Nanobody substitutions against a Methanobrevibacter protein adenylyltransferase

The target was a protein adenylyltransferase from Methanobrevibacter, or possibly one domain of it: MVFNIDDIKKRVIPIVIKYGINTFSLFGSYARGDANENSDLDFVMDKCDLKGLQYVSLVQDLEKEFNCHVDVISKGSSNKKIS

The starting nanobody, numbered sequentially along the chain: QVQLQESGGGLVQAGGSLRLTCALSERISSDSVLGWFRQPPGKEREFVASLWWSNGRTHYTDSVKGRFTISRDNAENTLYLQMNSLKTEDTAVYYCAAAIVTYSPNFYIYIYWGQGTQVTVSS

Computed backbone of the complex, before any changes:
Amino acid sequence: MVFNIDDIKKRVIPIVIKYGINTFSLFGSYARGDANENSDLDFVMDKCDLKGLQYVSLVQDLEKEFNCHVDVISKGSSNKKIS
Amino acid sequence: QVQLQESGGGLVQAGGSLRLTCALSERISSDSVLGWFRQPPGKEREFVASLWWSNGRTHYTDSVKGRFTISRDNAENTLYLQMNSLKTEDTAVYYCAAAIVTYSPNFYIYIYWGQGTQVTVSS
């Protein structure tokens, strides 16, 4: 299933608020506009204070909401050299 | 950057009512979603209610349905939580939060939090 970006926004907001995340945005093929039926939903957040179990719960809630594989990247991580 | 200021907390007897107010420091986009959260003593912060700024659509956690009403006053740039039929279980610090959407074609959601206001419900 290929999601409409406005629908992704509407469905993601309650989940993001629940976890107290400071910033959250769409990334990857959906953000580029070239998503297909096999595309993952990719998100990026700036807040890195989520503990490991909270991170897993966030991803599980997102995967349950969209019934597809979801990836969440922290932009503020120590993982440099992203271009 | 928008700042959120809660007020209206206090001590109230069970069965009573209280109205929380969240003043926003500036106008926000109609795409914004605002909400109330609470943190009971010794527990994690939990969702209470949310409101879509554009059309006033609301959502409530099950435990407050029929007792709490989230609303807004667009002219006063203010969010409210009317809490009726209060129970001791409603005792918590209540937080106002705003999810602000600022970028298109892909969205960026920025979440801003207030400092909290204490609500204590005595039996």

All structures and binding effects described here were predicted by a model, not measured in a laboratory.

1. The first mutant had methionine in place of Ala99 and tyrosine in place of Ile109, both in the binder's CDR3 loop. Predicted binding was weaker. Neither it nor the starting design could be placed reliably on the target, so contacts offered no explanation. The starting design remained the incumbent.

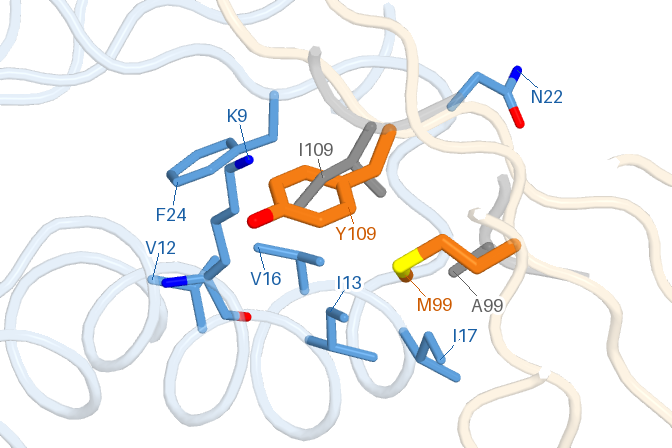
Substitutions at binder positions 99 and 109 (old side chains gray, new orange), with target residues including Ile13, Val16, Ile17 and Phe24 (blue). These views use one predicted model apiece and draw its polar contacts as dashes; the discussion ignores those that don't recur across predictions.

2. Tyrosine in place of Val101, in CDR3, gave weaker predicted binding. The model again found no dependable arrangement of the two chains, leaving the cause unknown, and Val101 stayed.

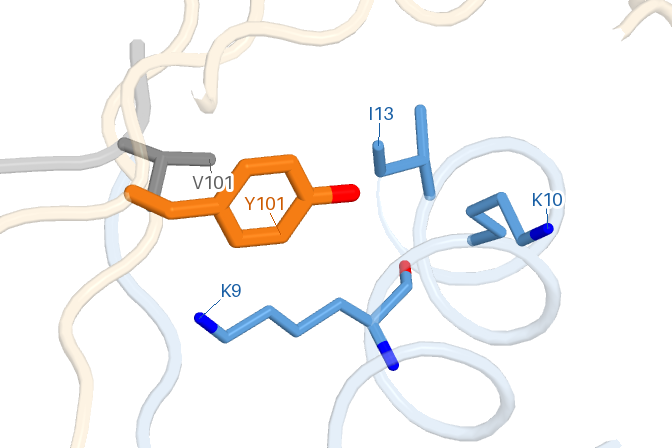
Tyrosine in place of binder Val101, with target Lys9, Lys10 and Ile13.

3. With glutamate in place of Tyr110, in CDR3, predicted binding was stronger, and this mutant became the incumbent. A credible complex now emerged, in which Glu110 lay against Thr23 on a target strand. That modest contact hardly explained the gain; removing the bulky ring may have mattered more.

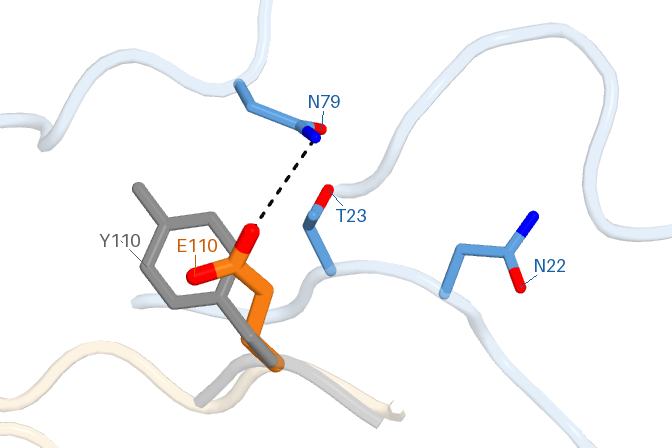
Glutamate in place of binder Tyr110, with target Asn22, Thr23 and Asn79.

4. Arginine in place of Glu110 left predicted binding about the same. Where glutamate had rested on target Thr23, arginine only grazed it and neighboring Asn22. Tolerance of a charge reversal suggested that the negative charge was not what had helped. Glu110 was kept.

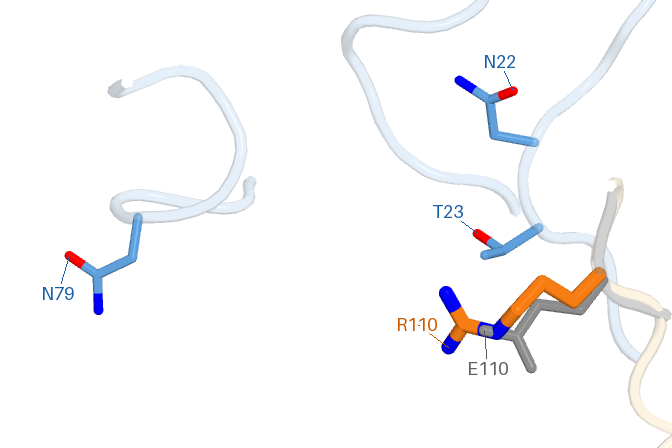
Arginine in place of binder Glu110, with target Asn22, Thr23 and Asn79.

5. Valine in place of Ile109, in CDR3, weakened predicted binding and was dropped. The backbone hydrogen bond with target Phe24 survived, but packing against Ile13 and Val16 on the target helix disappeared. Valine, one carbon smaller, probably could not reach this hydrophobic patch. Binder Phe107 also traded contact with target Ile5 for Phe43.

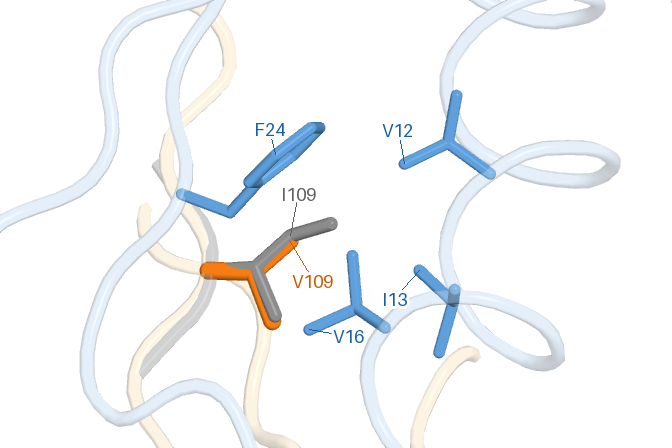
Valine in place of binder Ile109, with target Val12, Ile13, Val16 and Phe24.

6. This mutant carried methionine in place of Ile111, in CDR3, and its predicted binding was essentially unchanged. Isoleucine had covered target Val16, Ile17, Gly20 and Ile21, whereas methionine met Ile17 and Asn22, and binder Tyr103 picked up target Lys9. Both versions kept a backbone hydrogen bond with target Asn22, which, together with their similar hydrophobicity, may explain the tolerance. Ile111 stayed.

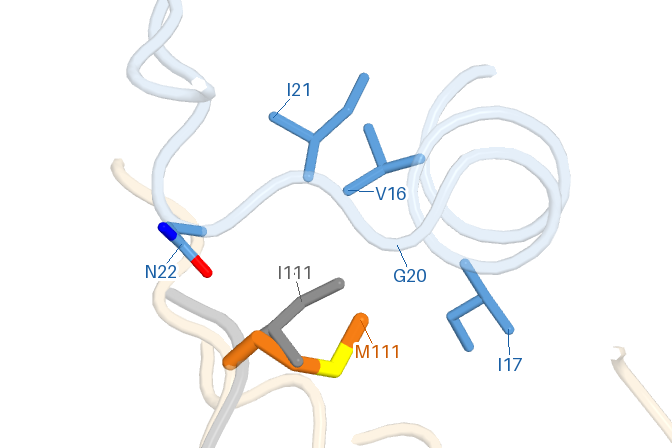
Methionine in place of binder Ile111, with target Val16, Ile17, Gly20, Ile21 and Asn22.

7. Isoleucine in place of Ala97, at the base of CDR3, made predicted binding weaker. It pressed against target Ile17, which alanine had only brushed, so the contacts did not account for the loss. The branched side chain may have crowded its surroundings. The incumbent stood.

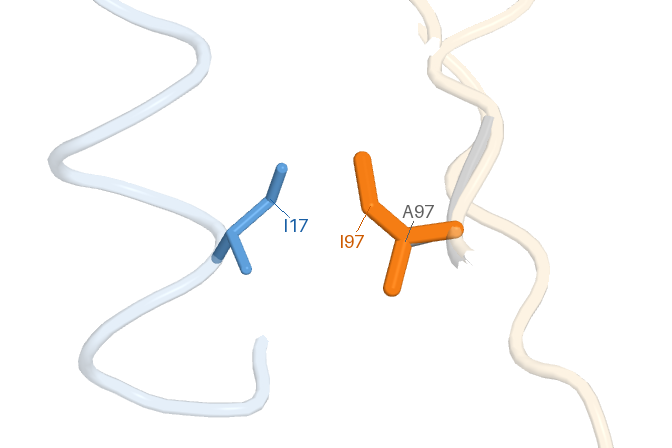
Isoleucine in place of binder Ala97, with target Ile17 and the earlier binder superimposed on the new pose.

8. Tryptophan in place of Asn106, in CDR3, made no appreciable difference to predicted binding and was not adopted. Both side chains sat against target Ala31, so the large ring apparently added little. Next to it, binder Phe107 exchanged target Ile5 for Phe43.

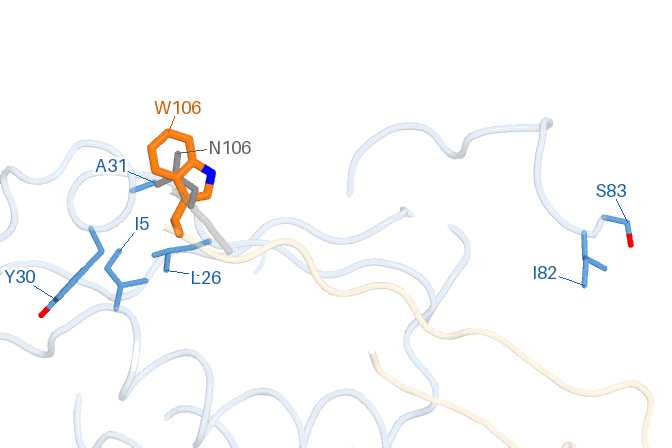
Tryptophan in place of binder Asn106, with target residues including Ile5, Leu26, Tyr30 and Ala31.

9. Alanine in place of Val33, in CDR1, was combined with arginine in place of Phe107, in CDR3. Predicted binding was far weaker, and the mutant, which lacked any reliable placement, was discarded. Val33 had contacted target Ile13 and Ile17, while Phe107 had nestled among target Ile5, Ile8, Lys9 and Leu26. A charge in that largely hydrophobic pocket was a plausible cause, although this mutant alone could not separate the substitutions.

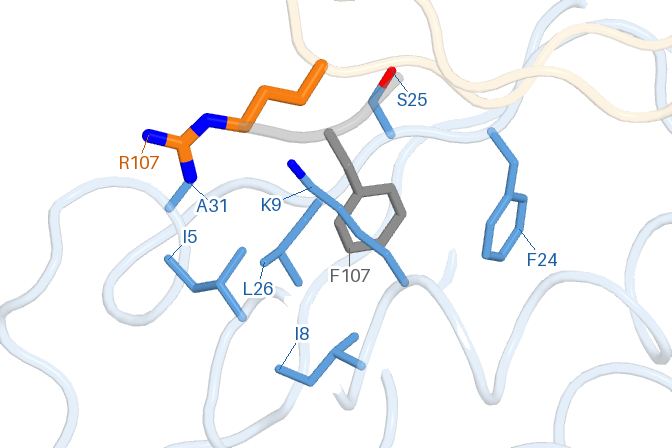
Arginine in place of binder Phe107, with target residues including Ile5, Ile8, Lys9 and Leu26.

10. Alanine in place of Val33 was combined with arginine in place of Trp52, in CDR2. Predicted binding was stronger, and both entered the incumbent. Ala33 kept contact with target Ile17 but not Ile13. Trp52 had leaned on target Pro14, whereas arginine lay along target Lys10 and hydrogen-bonded to its backbone, a role suited to a long polar side chain. Binder Asp31 and Phe107 gained packing with target Lys9 and Ser25 respectively, and binder Ile111 lost target Val16. Neither substitution could take sole credit, but alanine's acceptance here pointed to Arg107 as the previous mutant's problem.

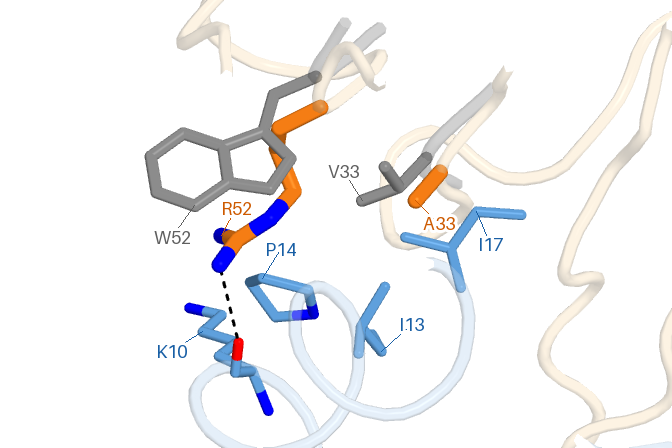
Arginine in place of binder Trp52 and alanine in place of Val33, with target Lys10, Ile13, Pro14 and Ile17.

11. With tyrosine in place of Asn106, predicted binding weakened, so asparagine was retained. In this incumbent Asn106 touched target Leu26 and Ala31 and hydrogen-bonded to the Ala31 backbone; tyrosine merely skimmed target Ile5. Tryptophan may have been tolerated earlier because Asn106 then had no such bond to lose.

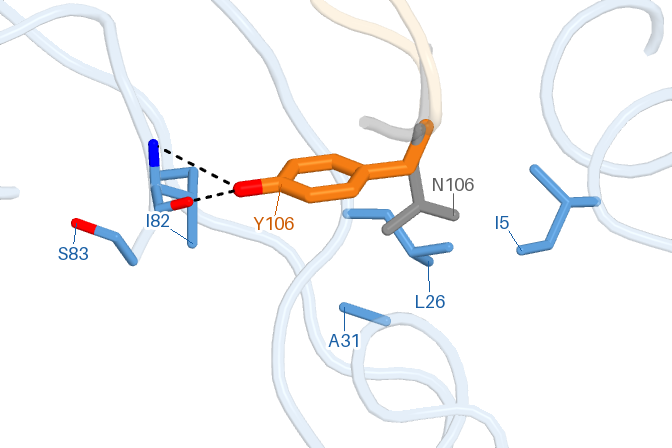
Tyrosine in place of binder Asn106, with target residues including Ile5, Leu26 and Ala31.

12. Proline in place of Arg52, together with arginine in place of Phe107, gave much weaker predicted binding. No trustworthy complex remained, and the incumbent was kept. Proline could not donate the hydrogen bond that Arg52 had made to target Lys10, and arginine again replaced the ring held in the hydrophobic pocket. Both mutants with Arg107 fared badly, although proline may have contributed here.

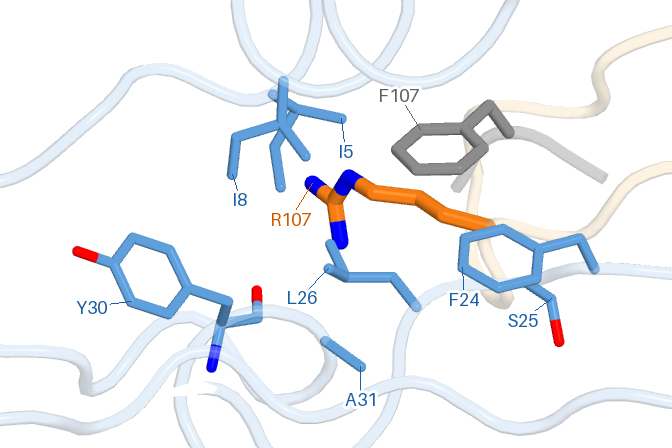
Arginine in place of binder Phe107, overlaid on the earlier design's pose, with target residues including Ile5, Ile8, Phe24 and Leu26.

13. This mutant had lysine in place of Arg52 and histidine in place of Phe107. Its predicted binding was far weaker, and neither was kept. Lysine preserved the hydrogen bond to target Lys10, though not the packing. Histidine only glanced off target Lys9, Phe24, Ser25 and Leu26, abandoning Ile5, Ile8 and Val12. Among other shifts, binder Asp31 lost its salt bridge with target Lys9. The smaller, more polar ring probably filled the pocket poorly, but its effect was not isolated.

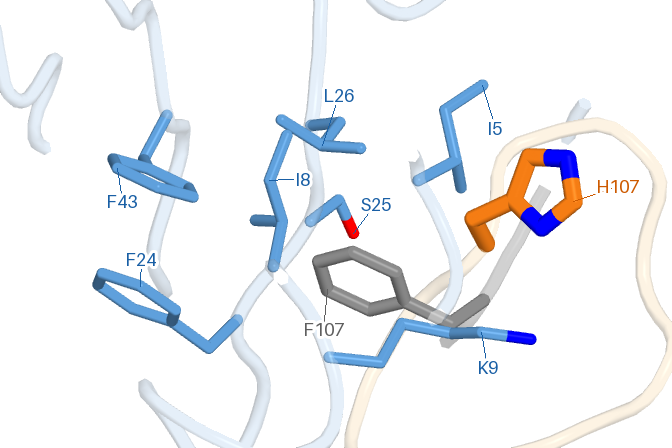
Histidine in place of binder Phe107, with target residues including Ile5, Ile8, Lys9 and Leu26.

14. Glutamine in place of Glu110 left predicted binding much as it was. Glutamine settled against target Thr23, which glutamate now touched only lightly, while binder Ile111 swapped packing on target Asn22 for Val16. Charge again seemed unimportant at this position, and Glu110 remained.

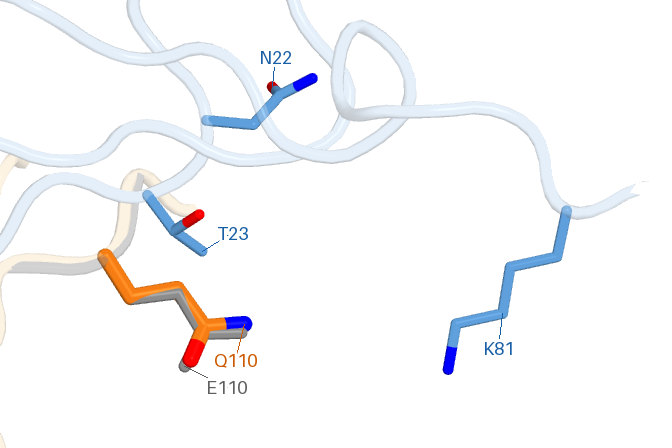
Glutamine in place of binder Glu110, with target Asn22, Thr23 and Lys81.

15. Alanine in place of Val101 strengthened predicted binding and was carried forward. Alanine held on to target Lys9 but gave up Ile13. Meanwhile binder Asp31 reached target Lys10, binder Ile111 shifted its packing from target Asn22 to Val16, and framework Trp113 hydrogen-bonded to target Asn22. A smaller side chain may have let the binder seat better, consistent with the earlier setback from tyrosine here.

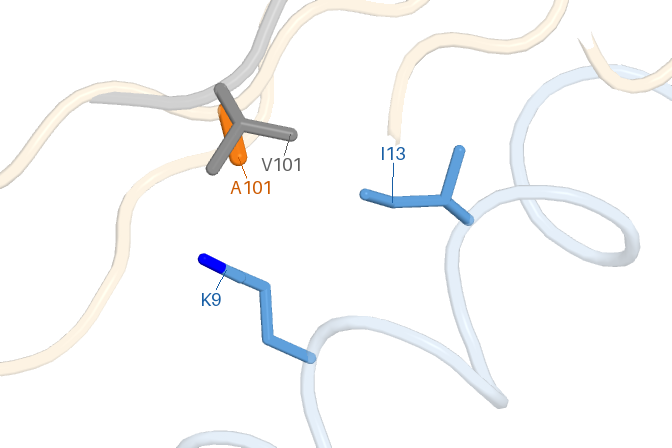
Alanine in place of binder Val101, with target Lys9 and Ile13.

16. Asparagine in place of Arg57, in CDR2, came with valine in place of Tyr108, in CDR3. Predicted binding was stronger, making this mutant the incumbent. Position 57 had no consistent target contact before or after. Tyr108 had rested on target Thr23 and Lys81, whereas valine made only faint contact with Thr23, Phe24 and Ser25. These contacts did not explain the gain, and neither substitution was tested alone.

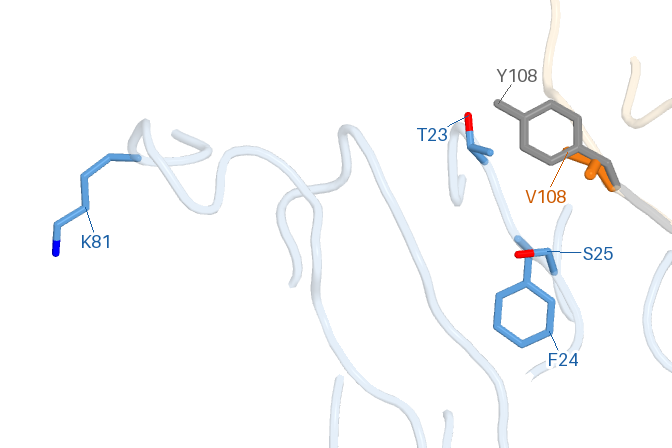
Valine in place of binder Tyr108, with target Thr23, Phe24, Ser25 and Lys81.

The best design overall was mutant 16, which had acquired Ala33, Arg52, Asn57, Ala101, Val108 and Glu110. Its interface was modelled with confidence, and its predicted binding was far stronger than the starting design's.

Its sequence: QVQLQESGGGLVQAGGSLRLTCALSERISSDSALGWFRQPPGKEREFVASLRWSNGNTHYTDSVKGRFTISRDNAENTLYLQMNSLKTEDTAVYYCAAAIATYSPNFVIEIYWGQGTQVTVSS

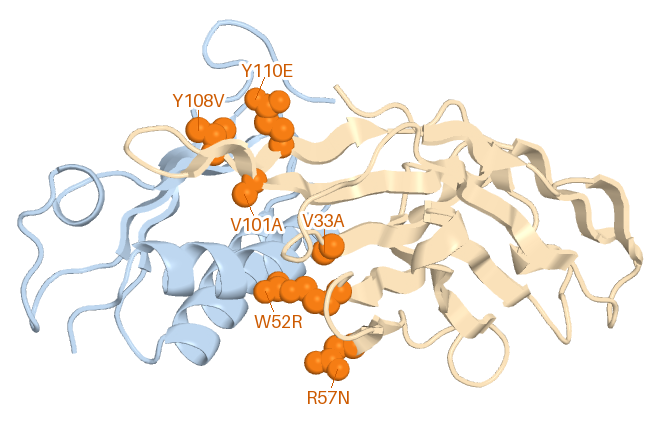
The final complex, with the target pale blue, the binder pale orange and side chains that differ from the start as orange spheres.

The predictions favored a CDR3 that paired its backbone with target Asn22 and Phe24 while covering the adjacent hydrophobic surface. This called for phenylalanine at binder position 107, among target Ile5, Ile8, Val12 and Leu26; isoleucine at 109, reaching target Ile13 and Val16; and isoleucine or methionine at 111. Binder Ala33, Phe37, Ser50 and Ala99 gathered around target Ile17. Polar side chains completed the modelled interface: binder Arg52 and Asn106 hydrogen-bonded to the backbones of target Lys10 and Ala31, and binder Asp31 and Glu44 formed salt bridges with target Lys9 and Lys51.

Alanine was preferred at binder positions 97 and 101, and 110 accepted a flexible polar side chain regardless of charge. The predictions argued against extra bulk at 97 or 101, a shorter side chain at 109, and tyrosine at 106 or 110. The largest predicted losses all involved a charged or polar replacement for Phe107, although always alongside a second substitution.